# Nanobody variants against a thioredoxin domain-containing protein

The target is a thioredoxin domain-containing protein from Euteleostomi.

Target sequence: MVGVKVIGNDSEFQPELTSAGSRLAVVKFTMAGCRPCVRISPAFNMLSNKYPHVVFLEVDVHVCQATAAANNISATPTFLFFRNKVRIDQYQGADASGLEEKIKQHFKKNYYCFHCLTLILLTKLT

Starting nanobody, numbered sequentially along the chain like the target: QVQLQESGGGLEQPGGSLRLSCATSGVTGRIGEQGWYRQAPGKQRELVATFLSDGTTKYADFVEGRFTISRDNAKNTVYLQMNGLRPEDTAVYYCHAAIEDEDDWVDVLYWGQGTQVTVSS

Co-folded model of the target and the binder:
């Protein structure tokens, strides 16, 4: 799904991570009244369209208090990175370029490994 | 250093009232949100009420109009007026604040030490 999916309660978070599976999931932890969160929101939405194979989720720490506590969220915005339901990275703060570099890092890691296998096969066929 | 100091908890009878206050000191950034959470024994911490910097207030459904949050902006102090108290309101009540860091990079989440509210007949 393209776009940011808003998690409506604590019971929705784990099913969404399960649905993301082996895809990169980027989870923005946010809060009403958080100006840095508002500042990065347009960029987060734009990135969700730019990387349609990455799952983008939004979690409000008041609405999903148990989820925020379980993930040790102490500031907003905080971006957690998941793959196969495992937390693999974190980025904190309202900086769109830094956030995108993290996305590229984890997207390119998978792509690089896949491309290495593909390139080896193509070389052997020619 | 940001410090949150709660006061006003105590023992009360069903139907009674208490007024909690939380003074916030050491603030060097913009306060985006102040409010109250509670945690009963064996339960998860849950939102009670919040007061946003734009004046917007929000309440948990279980409040059912019994509690009112207010703020004295000059003192960076929030109050929770608790009326119509019930035994199920028994919990530790925590003051909460979200305050922008000096670079406006994040809102840092702060918690008070908690004040006990006990409602029993």

All structures and outcomes described here come from computation, and none reflects a measured affinity.

## 1. Positions 105 and 106

The first variant changes binder CDR3 from W to M at position 105 and V to Y at position 106. W105 lies against target G93 and D95 and hydrogen-bonds to the Q92 and A94 backbones, while V106 touches target A75, T76 and Q92.

Predicted binding is essentially unchanged, so the starting design remains the parent sequence. M105 loses the bond to Q92 but keeps the backbone bond to A94, and Y106 trades T76 for G93. The surviving backbone bond may explain the tolerance.

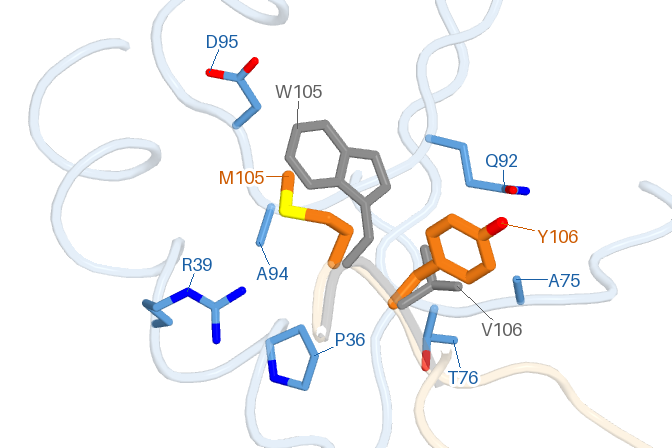
W to M at position 105 and V to Y at position 106 near target A75, T76, Q92 and A94, with old side chains gray, new ones orange and target residues blue. In every panel, a dashed line is a polar contact in that particular model; only those that persist from model to model count as bonds in the text.

## 2. Positions 33 and 109

The mutations are E to H at position 33 in CDR1 and L to Y at position 109 in CDR3. Binder E33 hydrogen-bonds to target H62. L109 rests on target M31 and S74, pairing backbones with the latter.

This variant comes out behind in the prediction and is dropped. H33 touches target M31 instead of H62, and Y109 reaches further, to V61, I73 and A75. However, binder R30, A98 and W105 lose contacts, suggesting that the new rings displace neighboring parts of the interface.

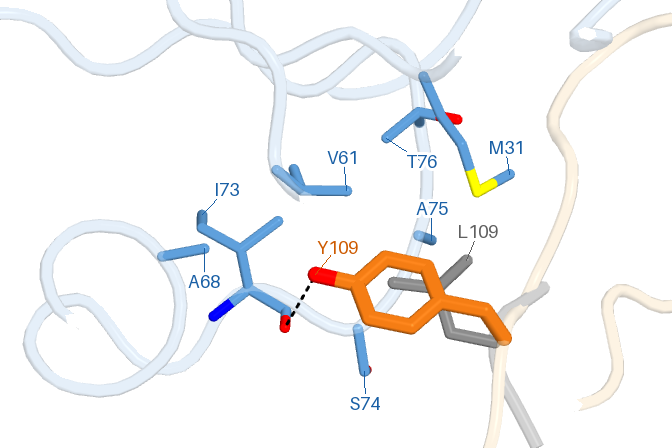
L to Y at position 109, with target M31, V61, I73, S74 and A75.

## 3. Positions 30 and 33

CDR1 receives R to F at position 30 and E to V at position 33. Binder R30 lies against the like-charged target R35, and E33 bonds to target H62.

Predicted binding is improved, and the variant becomes the parent sequence. F30 keeps the R35 contact, while V33 and binder D107 now touch target M31. Relief of charge repulsion and added nonpolar packing are both plausible causes, and the pair does not separate them.

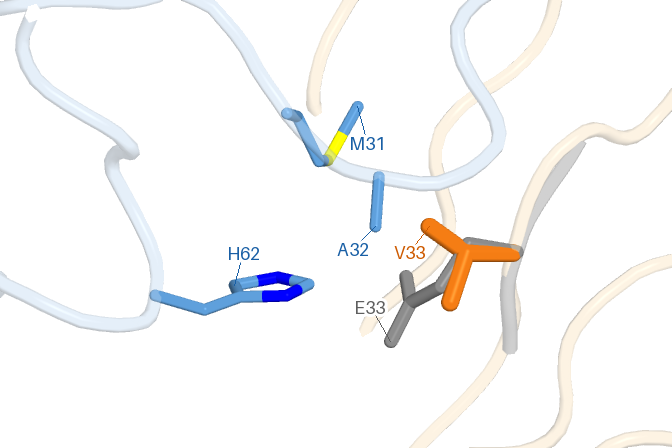
E to V at position 33, with target M31, A32 and H62.

## 4. Positions 30 and 108

This variant combines F to Y at position 30 with V to A at position 108 in CDR3. Binder F30 rests on target R35, whereas V108 only grazes target S74 and A75.

The pair is predicted to destabilize the complex and is not kept. Both new residues make the same contacts as before, though binder D107 leaves target M31. The contacts do not show which mutation is responsible.

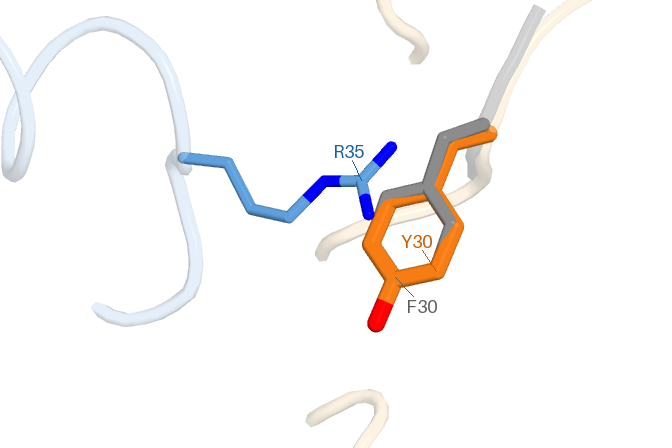
F to Y at position 30, beside target R35.

## 5. Positions 105 and 107

CDR3 changes from W to F at position 105 and D to A at position 107. Binder W105 touches target G93 and D95, and D107 touches target M31 and C34. Their backbones bond to target A94 and T76, respectively.

The prediction is about level, and the parent sequence stays. Both backbone bonds survive, although A107 loses the side-chain packing and binder V106 slips off target A75 and T76. Binder E100 and D104 gain contacts with target R35 and P36, which may compensate.

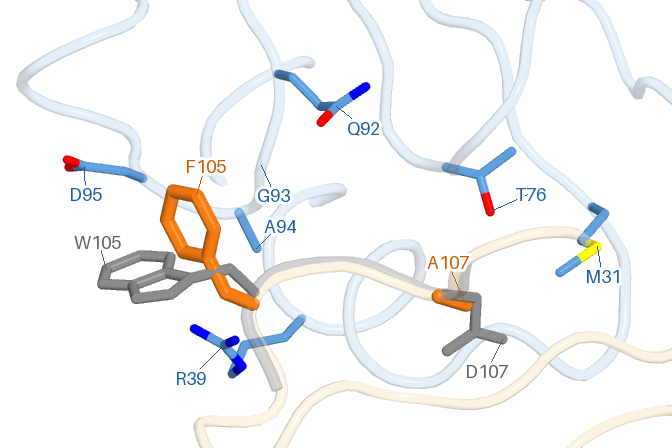
W to F at position 105 and D to A at position 107, with target M31, T76, G93, A94 and D95.

## 6. Position 108

The single mutation is V to I at position 108, where the binder only brushes target S74 and A75.

Predicted binding is about the same, and V108 is retained. Isoleucine sits just as loosely, so its extra carbon apparently finds nothing to fill.

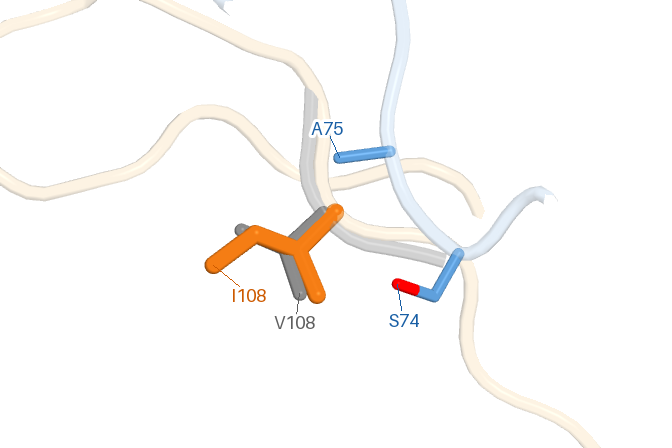
V to I at position 108, near target S74 and A75.

## 7. Positions 33 and 106

Here the binder has V to H at position 33 and V to Y at position 106. V33 contacts target M31, and V106 contacts target A75, T76 and Q92.

Predicted binding is reduced, leaving the parent sequence in place. H33 exchanges M31 for a hydrogen bond to target H62. Y106 moves from T76 to G93, which binder W105 no longer touches. Because Y106 is tolerated in variant 1 and H33 also appears in the unfavorable variant 2, histidine is the likelier cause, though it is never tested alone.

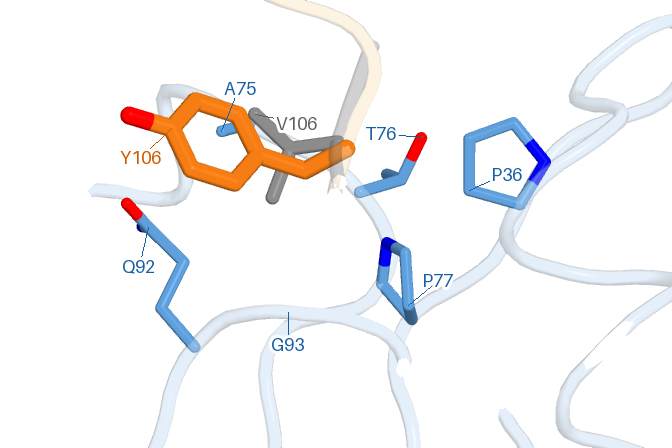
V to Y at position 106, with target A75, T76, Q92 and G93.

## 8. Positions 32 and 107

The variant carries G to Q at position 32 in CDR1 and D to T at position 107. Binder G32 hardly meets target G33. D107 touches target M31 and C34 and pairs backbones with T76.

It falls far behind in the prediction and is discarded. Q32 contacts target G33, C34 and R35, while T107 keeps C34 and the backbone bond but loses M31. Binder Y37 also stops packing against target Q65. The loop may need glycine's small size or flexibility, but threonine could share the cost.

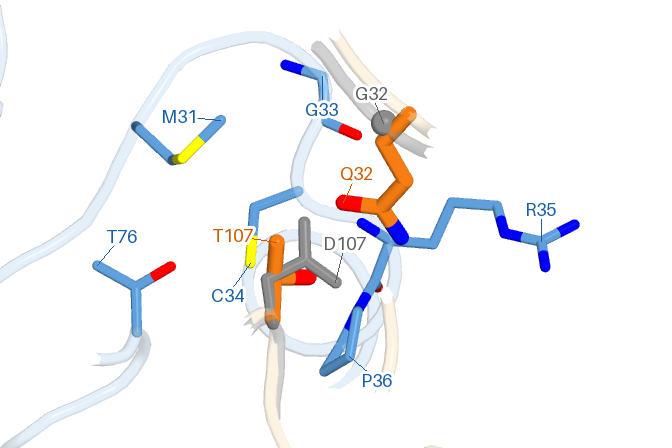
D to T at position 107 and G to Q at position 32, with target M31, G33, C34, R35 and T76.

## 9. Position 30

The only mutation is F to L at position 30, the binder residue lying against target R35.

Leucine is predicted to destabilize the complex, so F30 stays. L30 still touches R35, while binder D107 loses target M31. A flat aromatic ring probably suits the arginine's guanidinium group better than a branched aliphatic chain does.

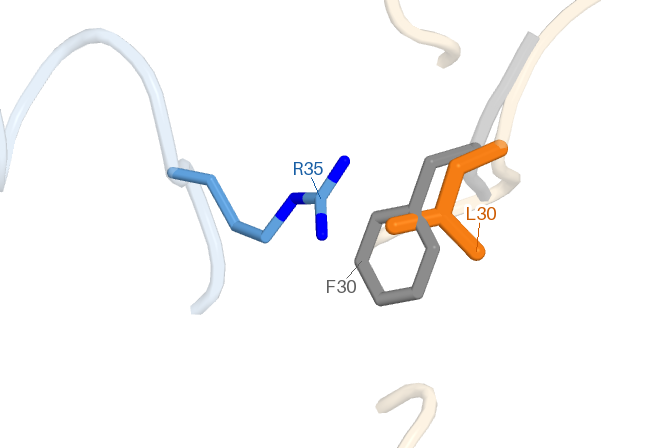
F to L at position 30, beside target R35.

## 10. Positions 96 and 106

CDR3 takes H to N at position 96 and V to W at position 106. Binder H96 is only marginally in contact with target H62, and V106 sits on target A75, T76 and Q92.

Predicted binding is greatly reduced, and neither mutation is kept. N96 remains marginal. W106, like tyrosine, swaps T76 for G93, and binder W105 loses G93. Crowding between adjacent tryptophans is possible, but these modest changes do not explain so large a drop.

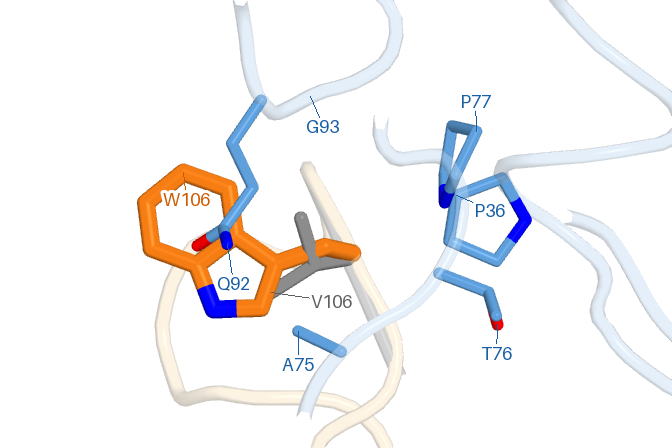
V to W at position 106, with target A75, T76, Q92 and G93.

## 11. Positions 100 and 109

The CDR3 mutations are E to D at position 100 and L to I at position 109. Binder E100 forms a salt bridge with target R35 and leans on P36. L109 touches target M31 and pairs backbones with S74.

The variant comes out behind the parent sequence in the prediction and is set aside. D100 keeps the salt bridge but loses P36, whereas I109 keeps its contacts and adds target A75. Binder D107 shifts from target M31 to P36. The shorter acid's reduced reach is a plausible cause.

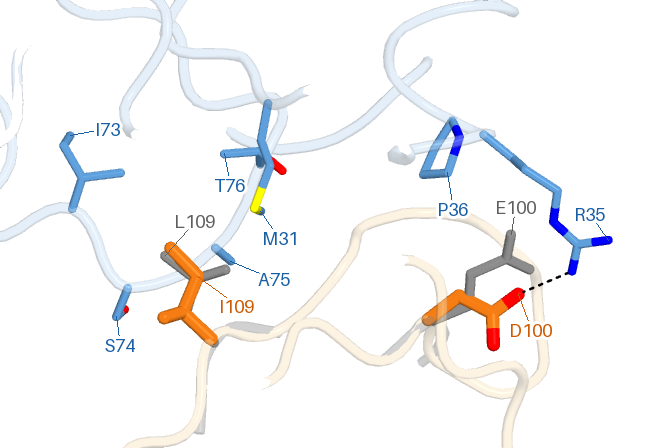
L to I at position 109 and E to D at position 100, with target M31, R35, P36, S74 and A75.

## 12. Positions 30 and 52

This variant pairs F to L at position 30 with L to P at position 52 in CDR2. Binder F30 contacts target R35, and L52 contacts target A32.

The pair is predicted to destabilize the complex strongly and is dropped. L30 behaves as in variant 9, and P52 makes no consistent target contact. The drop exceeds that for L30 alone, which points to an added cost from proline, perhaps through lost packing or a distorted CDR2.

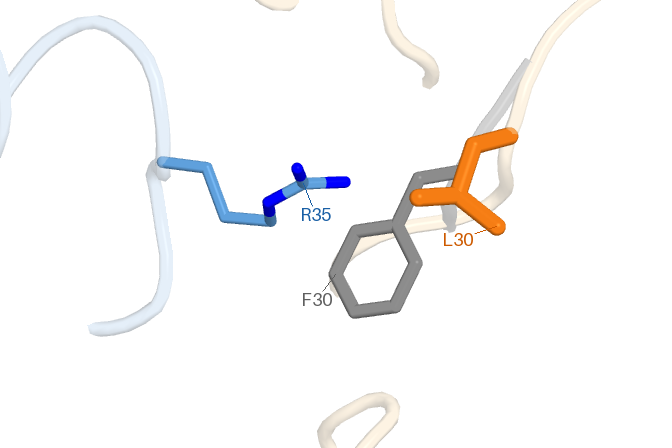
F to L at position 30, with target R35.

## 13. Position 30

The binder changes from F to E at position 30, where the ring rests on target R35.

Predicted binding is sharply reduced, and F30 is retained. Despite its complementary charge, E30 scarcely reaches R35. This site appears to reward packing against the arginine more than an opposite charge nearby.

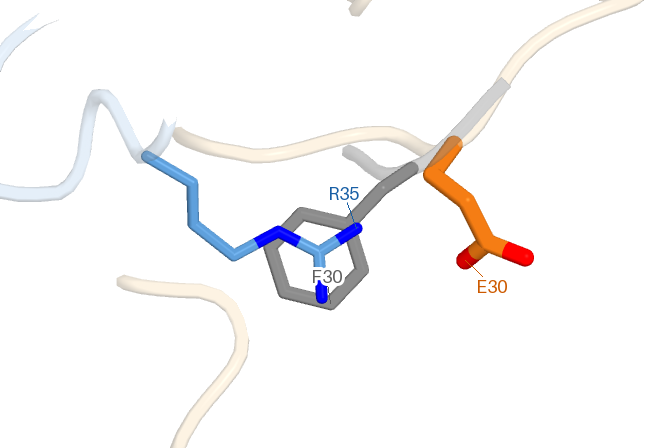
F to E at position 30, near target R35.

## 14. Positions 105 and 107

The mutations are W to E at position 105 and D to P at position 107. Binder W105 touches target G93 and D95, D107 touches target M31 and C34, and their backbones bond to target A94 and T76.

The variant comes out far behind in the prediction and is discarded. No reliable bound arrangement emerges, so new contacts cannot be assigned. Proline lacks the amide hydrogen that the T76 pairing may need, and glutamate could be repelled by target D95.

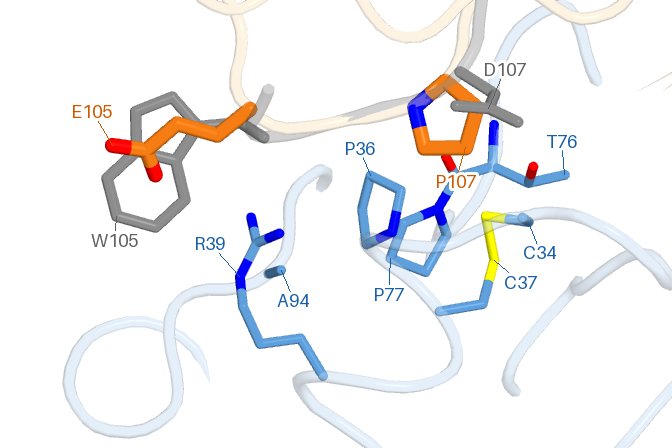
D to P at position 107 and W to E at position 105, overlaid on the parent sequence's pose, with target C34, P36, T76 and A94.

## 15. Position 104

CDR3 changes from D to L at position 104. Binder D104 makes a salt bridge and a backbone hydrogen bond with target R39.

The mutation is predicted to stabilize the complex, and the variant becomes the parent sequence. L104 gives up R39 and only skims target G93, while binder D107 loses target M31. The contacts do not explain the gain, though removing a charge from this acidic loop may ease internal repulsion.

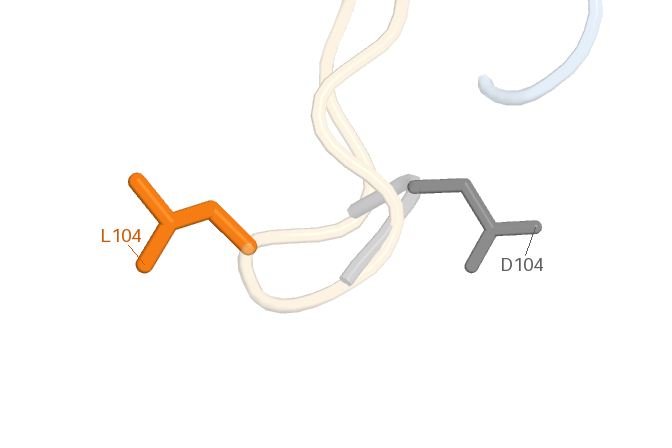
D to L at position 104, with the old binder overlaid on the new pose and no target residue close enough to draw.

## 16. Positions 105 and 109

This variant has W to Q at position 105 and L to I at position 109. Binder W105 now touches target A94 and D95, and L109 touches target M31 and S74. Their backbones pair with A94 and S74, respectively.

Predicted binding is improved, and both mutations enter the parent sequence. The backbone bonds persist, Q105 lies against target G93 and A94, and I109 adds A75. Binder Y37 gains contact with target H62, while L52 loses target G33. A closer fit of CDR3 is plausible, but neither mutation can be credited alone, particularly as I109 also occurs in variant 11.

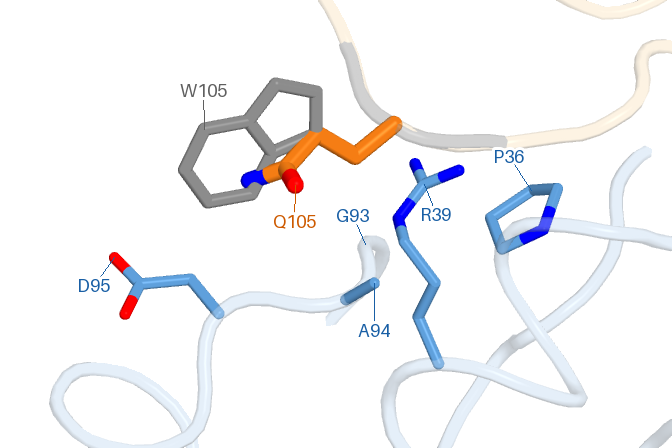
W to Q at position 105, with target G93, A94 and D95.

## 17. Position 105

The mutation is Q to G at position 105. Binder Q105 contacts target G93 and A94 and shares a backbone bond with A94.

Predicted binding is effectively unchanged, so Q105 stays. Glycine loses the packing, and binder Y37 leaves target H62, but the A94 bond remains. This position seems to contribute mainly through its backbone.

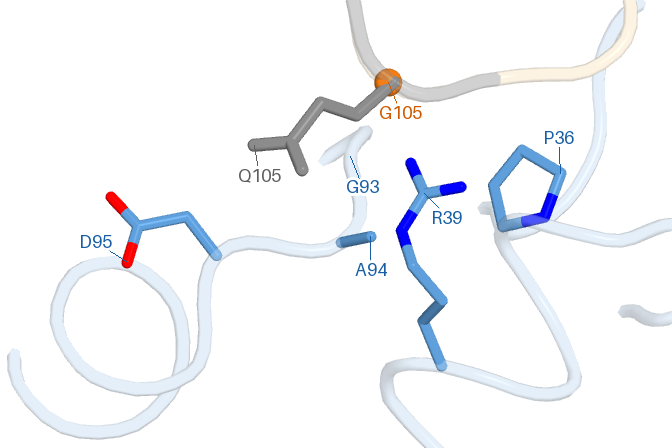
Q to G at position 105, with target G93, A94 and D95.

## Final design and target preferences

Variant 16 is the best overall. It comes out far ahead of the starting design in the prediction, with a confidently modelled interface, and carries the new residues F30, V33, L104, Q105 and I109.

Final sequence: QVQLQESGGGLEQPGGSLRLSCATSGVTGFIGVQGWYRQAPGKQRELVATFLSDGTTKYADFVEGRFTISRDNAKNTVYLQMNGLRPEDTAVYYCHAAIEDEDLQVDVIYWGQGTQVTVSS

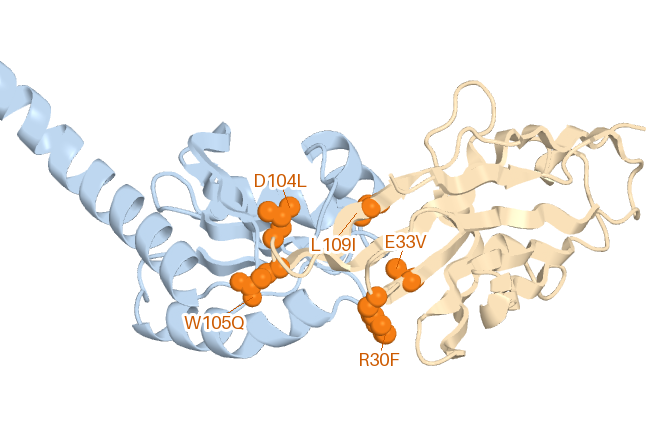
The final complex, with the target pale blue, the binder pale orange and side chains that differ from the start as orange spheres.

The predictions favor a CDR3 whose backbone pairs with target A94, T76 and S74 through binder positions 105, 107 and 109. Position 105 accepts varied uncharged residues, even glycine. Valine at 106 and isoleucine at 109 supply compact packing around target A75, and leucine is preferred to aspartate at 104.

At target R35, the predictions favor phenylalanine at binder position 30 and glutamate at 100, which in the final model also reaches P36 and R39. Nonpolar binder V33, A98 and I109 cover target M31, and L52 covers A32. Binder Y37, L47, T50 and H96 surround target H62, although their individual contributions are untested.

The clearest residues to avoid are leucine or glutamate at position 30 and proline at 52. Glutamine at 32, histidine at 33, asparagine at 96, aspartate at 100, glutamate at 105, tryptophan at 106, threonine or proline at 107 and tyrosine at 30 or 109 are also suspect, though each is disfavored only as part of a pair. Added contacts or salt bridges do not by themselves ensure better predicted binding.